# Shaping a minibinder against a YbjN domain protein

The target was a YbjN domain-containing protein from Flavobacteriaceae: MNNKEIAAELSKLNNIRIVDDNPGYWVILLENFQLHIITDEKANRMRIICPIKDTSDLKKNQLKEAMQAHFHKALDTKYAIYDERIWSVYTHYLKELTAEMFLDAISQVFHGANNFGDSYSSSNLFFSAGDT

The starting design was a helical minibinder of 94 residues: SRLVRELRFAPRVFQSLEAEAEASPGELSPEDKRRVREVLARNGSNSRRTLRALRRLVRGSPDAPAAFLFYVIAGVDEERFVDAVAVLIRRARQ

Co-folded model of the target and the binder:
């Protein structure tokens, strides 16, 4: 994909609100989560990142549980710390990314963020492009 | 949040610095690039310490935090980031 194709795929989605600037980043609202979509066409890279909570709010075992989830439950995503906050993160090559993979990546990042502290799973979210 | 707002403009700041570096590649000091590489190597993954050292190199340029944010969040190649910071060091001398 490229930046124009990403923008087109986002515009097709129901149940999201786009808060964006076209040149290489978008912010979408999916339920109560803000997902940031960042591209670097020179590096052939796309990232989707979602803030979960401040690290000061983490319970004793949650970092260990997140690390354990990286083996299988997180699938193609990871949990990461930046700026004293835990994030759900997806990274992929941009040109090789298909629209199906892109929509799945949005679903995985959202699901990983929503399930932090519980299952730590990035799977099992049905993401519909439209119900019409 | 404040970080969401900073993410919004960081790509434009970095792209502007990179465009300037690419327009005059021979005008970037090899010594300045070496100093930036040393800061990155010495501070590892400690983002606060790295940014503090970078700000000293660029005399507190307001573009350094934005460039660093884009470098970390987008996973920019290190040499592209080094070039962007070398532009800031050059600007700080002028």
């Amino acid at each position: 994909m490229n930046n124009k194709e990403i923008a087109a795929e986002l515009s097709k989605l129901n149940n999201i609100r786009i808060v964006d600037d076209n040149p290489g980043y978008w912010v979408i609202l999916l339920e109560n989560f803000q997902l940031h979509i960042i591209t670097d066409e020179k590096a052939n890279r796309m990232r989707i990142i979602c803030p979960i909570k401040d690290t000061s709010d983490l319970k004793k075992n949650q970092l260990k549980e997140a690390m354990q989830a990286h083996f299988h439950k997180a699938l193609d995503t990871k949990y990461a710390i930046y700026d004293e906050r835990i994030w759900s993160v997806y990274t992929h090559y941009l040109k090789e990314l298909t629209a199906e993979m892109f929509l799945d990546a949005i679903s995985q990042v959202f699901h990983g963020a929503n399930n932090f502290g519980d299952s730590y799973s990035s799977s099992n979210l049905f993401f519909s492009a439209g119900d019409t | 949040s404040r970080l969401v707002r900073e993410l919004r403009f960081a790509p434009r700041v970095f792209q502007s610095l990179e465009a300037e570096a690419e327009a005059s590649p021979g005008e970037l000091s090899p010594e300045d690039k070496r100093r930036v590489r040393e800061v990155l190597a010495r501070n590892g993954s400690n983002s606060r310490r790295t940014l503090r050292a970078l700000r000293r190199l660029v005399r507190g340029s307001p573009d350094a935090p934005a460039a660093f944010l884009f470098y970390v969040i987008a996973g920019v190649d290190e040499e592209r980031f080094v070039d962007a910071v070398a532009v800031l060091i050059r600007r700080a001398r002028q």

The site combined strand residues suited to packing (target H36, I38, I49, Y82 and W87) with charged ones (target D40, K42, R45, R47 and E84). The binder met it mainly through helices 1 and 4.

All structures and outcomes here came from computation, not from experiment. Each step mutated the incumbent, the best binder so far, and only improvements were carried forward.

## Helix 1 and the charged patches

Step 1 combined L3→K and R48→D, which, per the model, probably left recognition of the target intact. In helix 1, L3 had packed against target W87, whereas lysine formed a salt bridge with target D83. In helix 3, position 48 lost its bridge to target E84 and put a like charge near target D83. Gain and loss may have cancelled.

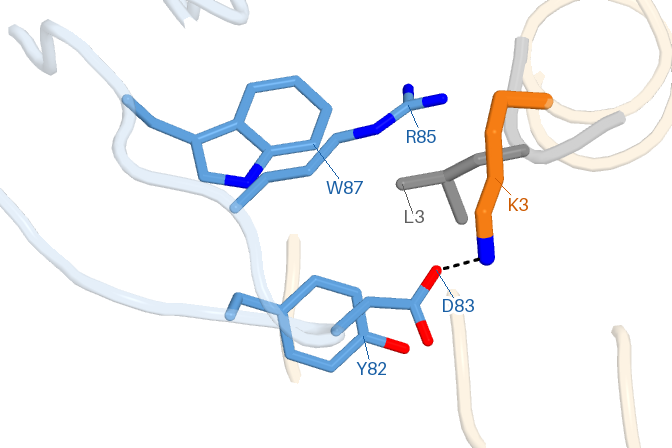
L3→K beside target Y82, D83, R85 and W87, with the old side chain gray, the new one orange and target residues blue. Here and below, any dashes link polar atoms that lie close in one sampled model; the description keeps to bonds found in a majority of the models.

In step 2, predicted affinity following P11→H turned out higher, and the mutation was kept. The helix 1 proline had only grazed target Y25, while histidine lay against target G24 and Y25. Binder L3 and V4 also gained packing, on target H36 and V27 respectively. Removing a proline may have let the whole helix settle better.

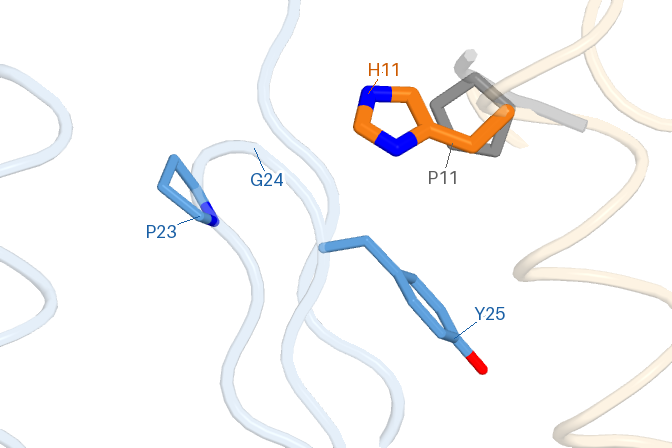
P11→H beside target P23, G24 and Y25.

After V76→A and R80→Q in step 3, the binder was predicted to hold the target about as tightly as the incumbent did. Loop position 76 stayed at the fringe of target D40 and R45. In helix 5, glutamine kept arginine's contact with target K42 but lost its salt bridge to target D40, which therefore seemed dispensable.

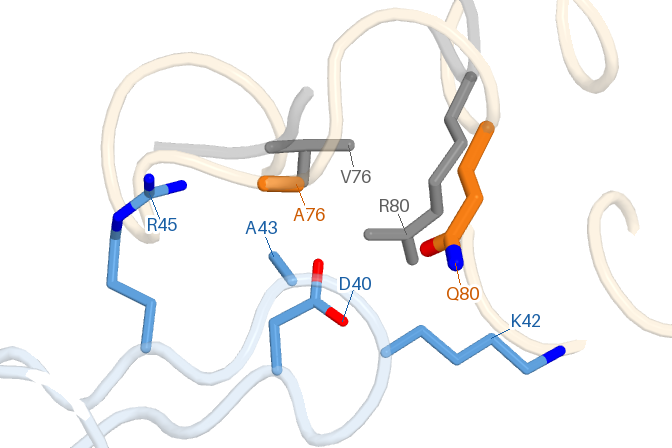
R80→Q and V76→A beside target D40, K42, A43 and R45.

Step 4 introduced E18→K, which, per the model, probably impaired recognition. The helix 1 glutamate had packed and paired with target K42. Lysine paired with target D40 instead, and binder A74 replaced I73 against target I38. A positive charge near target K42 may have cost more than the new bridge returned.

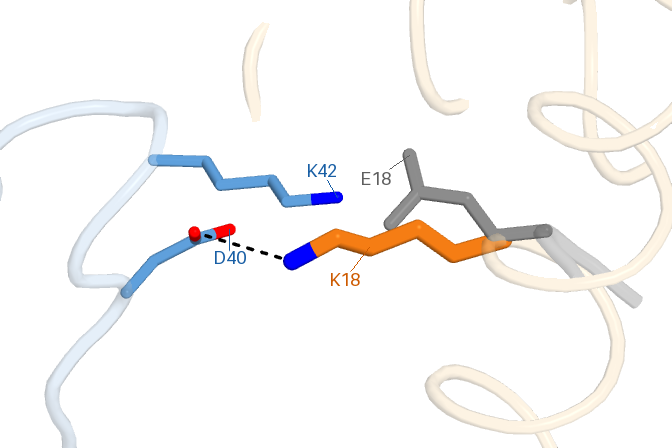
E18→K beside target D40 and K42.

## Helix 4, its following loop and their neighbours

In step 5, computed affinity following G75→Q and R80→Y turned out far lower. Loop residue G75 had made a backbone hydrogen bond to target R45, and R80 had bridged to target D40. The variant could not be placed reliably on the target, so its contacts were unknown and neither mutation could be singled out.

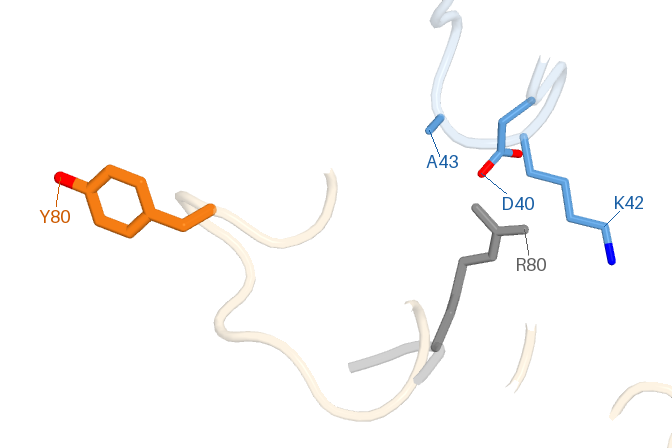
R80→Y, laid onto the earlier design's pose, beside target D40, K42 and A43.

After F70→Y in step 6, the binder was expected to grip more tightly, and it became the incumbent. In helix 4, phenylalanine had rested on target I38, whereas tyrosine hydrogen-bonded to target D40. The added hydroxyl plausibly suited a spot where nonpolar surface met a carboxylate.

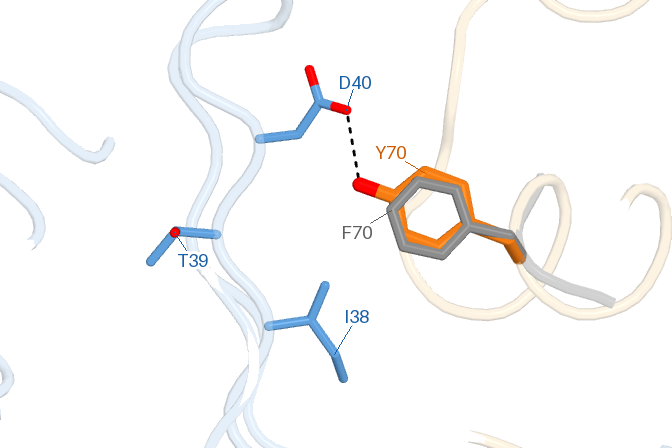
F70→Y beside target I38, T39 and D40.

Step 7 paired V4→Q with G75→W and, per the model, probably weakened recognition. In helix 1, glutamine kept valine's packing on target V27 and added hydrogen bonds to target V19, D20 and Y25. Tryptophan preserved the backbone bond at position 75 and pressed against target R45, R47 and T91. These richer contacts did not explain the loss, though the loop may have needed glycine's conformational freedom, consistent with step 5.

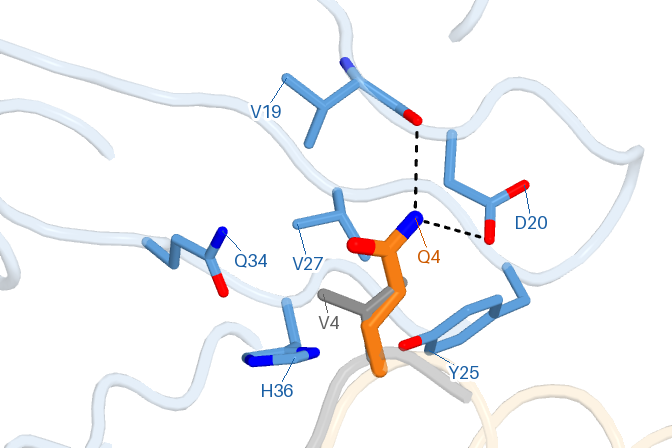
V4→Q beside target V19, D20, Y25, V27, Q34 and H36.

In step 8, predicted affinity following I73→L and R80→Q came out higher, and both were kept. In helix 4, leucine retained the backbone bond to target R47 and the packing on target I49, while also reaching target Y82 and W87. Glutamine replaced the salt bridge to target D40 with a hydrogen bond and leaned on target A43. Leucine's different branching may have fitted the aromatic patch better, but its contribution was not isolated.

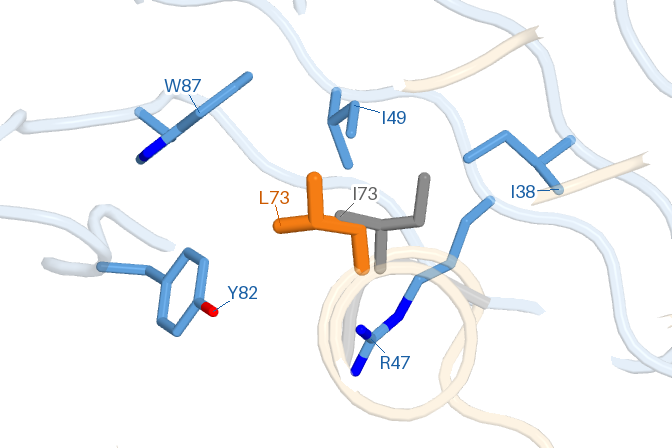
I73→L beside target I38, R47, I49, Y82 and W87.

After S1→Q and V76→K in step 9, the modelled hold was looser than the incumbent's. The binder's first residue lost its faint contact with target Q34, and binder H11 left target G24. Position 76 traded packing against target D40 for a salt bridge, which perhaps failed to repay the cost of restraining and desolvating a lysine.

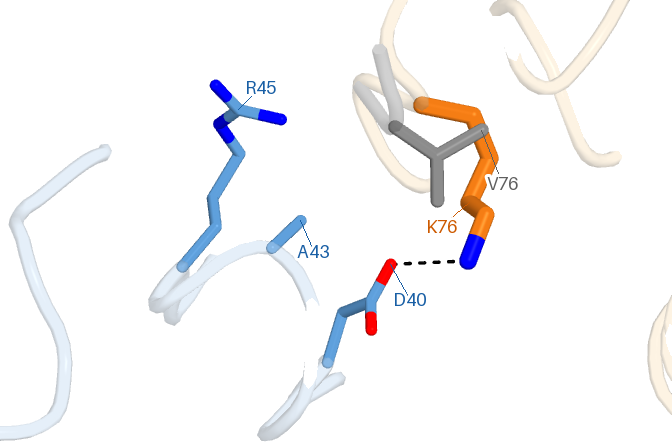
V76→K beside target D40, A43 and R45.

## The charged side chains and the strand surface

Step 10 made E18→D, which, per the model, probably left recognition unchanged. By then E18 sat near the like charge of target D40. Aspartate did too, but also bridged to target K42. Meanwhile binder D77 lost its bridge to target R45, possibly offsetting that gain.

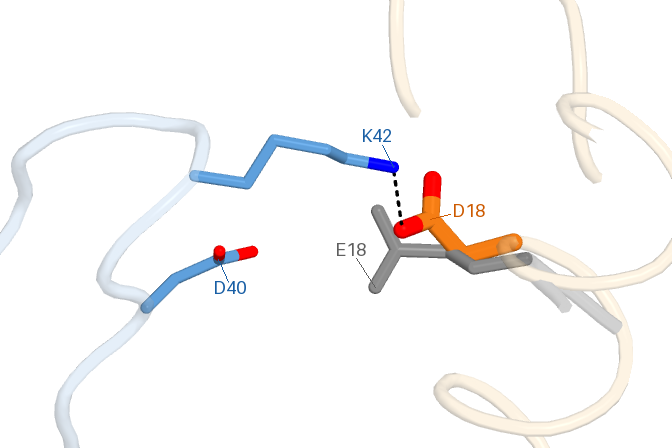
E18→D beside target D40 and K42.

In step 11, computed affinity following E18→A and A74→P turned out much lower. E18 had been near target D40 and A74 had touched target I38, but no dependable arrangement emerged for the variant. Proline lacks an amide hydrogen and may have distorted the end of helix 4, although it was never tested alone.

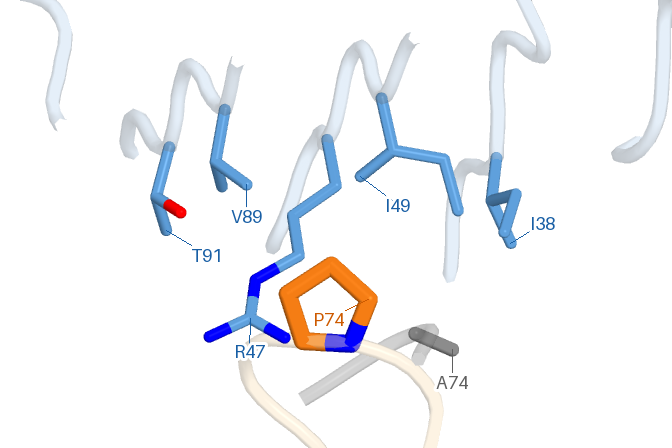
A74→P, laid onto the earlier design's pose, beside target I38, R47, I49, V89 and T91.

After R48→L in step 12, the binder was predicted to hold on more loosely than the incumbent. Arginine had bridged to target E84, and leucine found no lasting partner. This acidic patch seemed to favor a positive charge, which binder K3 may have supplied when the same bridge was lost in step 1.

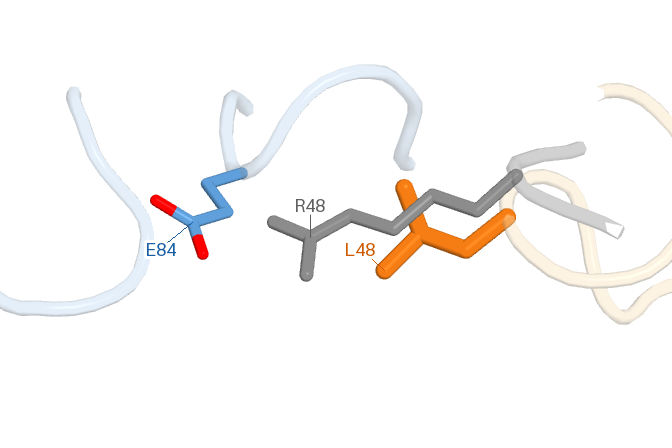
R48→L beside target E84.

## Around target Y82 and Y25, and beyond

Step 13 introduced V72→L, which, per the model, probably impaired recognition severely. Both helix 4 residues made a backbone hydrogen bond to target R47 and packed against target Y82, so the contacts offered no explanation. The longer side chain may have been too bulky there.

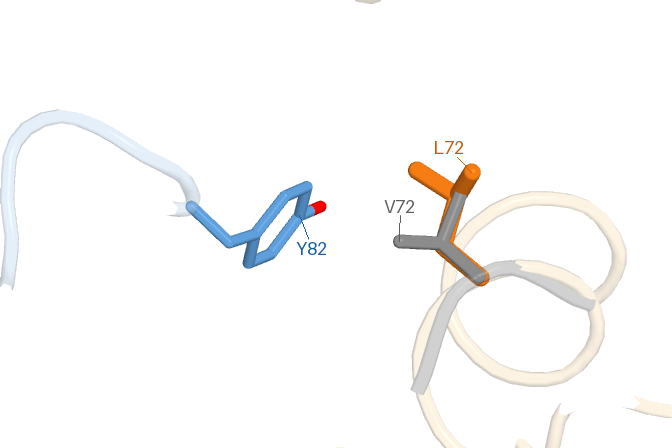
V72→L beside target Y82.

In step 14, predicted affinity following L7→V turned out higher, and valine was kept. In helix 1, leucine had touched target Y25 and H36, while valine touched only Y25. Reduced contact did not account for the gain, though a smaller side chain might have seated the helix more comfortably.

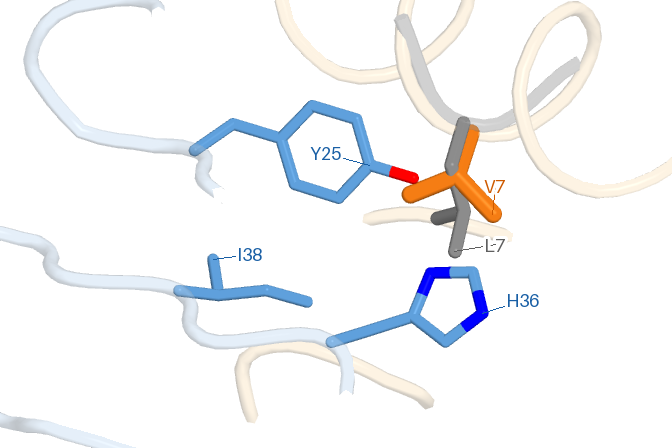
L7→V beside target Y25, H36 and I38.

After V58→T in step 15, the expected grip roughly matched the incumbent's. Neither residue at this helix 3 position made persistent contact with the target, so the similarly shaped but more polar threonine presumably had little to alter.

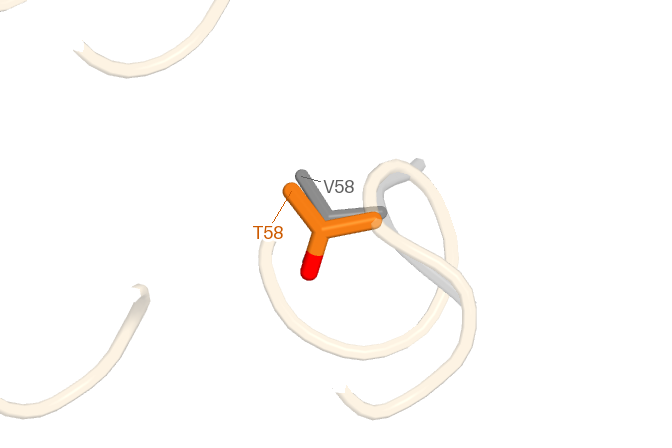
V58→T, with no target residue close enough to draw.

Step 16 combined S61→N and L69→K and, per the model, probably damaged recognition badly. Loop position 61 had no stable target contact either way. In helix 4, L69 had packed against target Y82, whereas lysine merely brushed target Y82 and D83. Binder F68 also left that ring, and binder Y70 lost its bond to target D40. Placing a charge in a hydrophobic contact was the likelier cause.

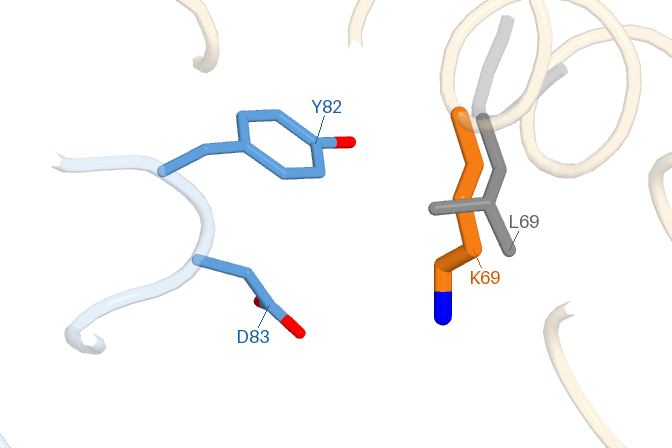
L69→K beside target Y82 and D83.

In step 17, computed affinity following H11→V and L69→M came out higher, and both were kept. Valine retained histidine's contact with target Y25 but not G24. Methionine, nonpolar like leucine, stayed against target Y82. Binder Q15 gained a hydrogen bond to the backbone of target P23, and binder L73 regained contact with target Y82. The fit may have improved broadly, with neither mutation separately credited.

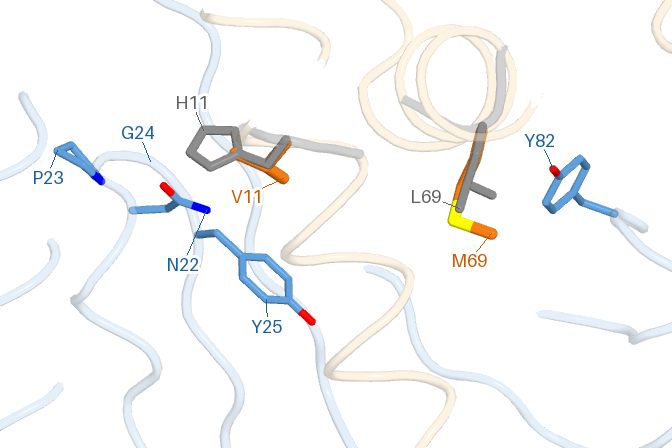
H11→V and L69→M beside target N22, P23, G24, Y25 and Y82.

## The interface as a whole

The best design came from step 17 and carried L7→V, P11→V, L69→M, F70→Y, I73→L and R80→Q. It was predicted to bind far better than the start, with a confidently modelled interface.

Its sequence was: SRLVREVRFAVRVFQSLEAEAEASPGELSPEDKRRVREVLARNGSNSRRTLRALRRLVRGSPDAPAAFMYYVLAGVDEEQFVDAVAVLIRRARQ

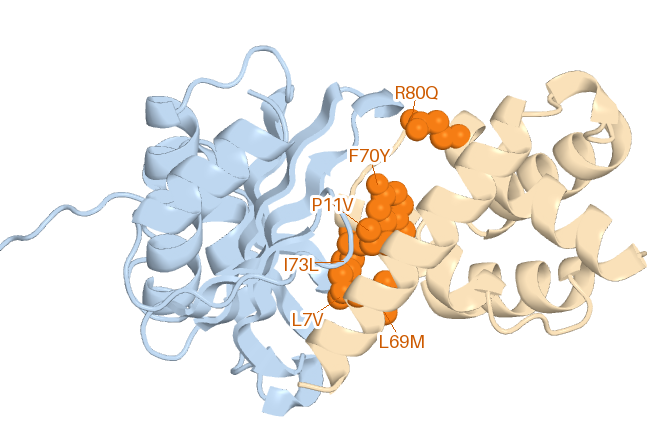
The final complex, with the target pale blue, the binder pale orange and side chains that differ from the start as orange spheres.

The predictions favored a hydrophobic helix 4, with binder F68, M69, V72 and L73 around target Y82 and backbone bonds from positions 72, 73 and 75 to target R47 and R45. On helix 1, they favored compact nonpolar residues at 7 and 11 against target Y25. Target D40 was well served by neutral hydrogen-bond donors, binder Y70 and Q80, and target E84 by a positive residue at binder position 48.

The predictions disfavored leucine at 72 strongly, and also leucine at 48 and lysine at 18. Paired mutations cast less certain suspicion on lysine at 69 or 76, proline at 74, tyrosine at 80 and replacement of binder G75. Extra contacts alone did not reliably raise predicted affinity.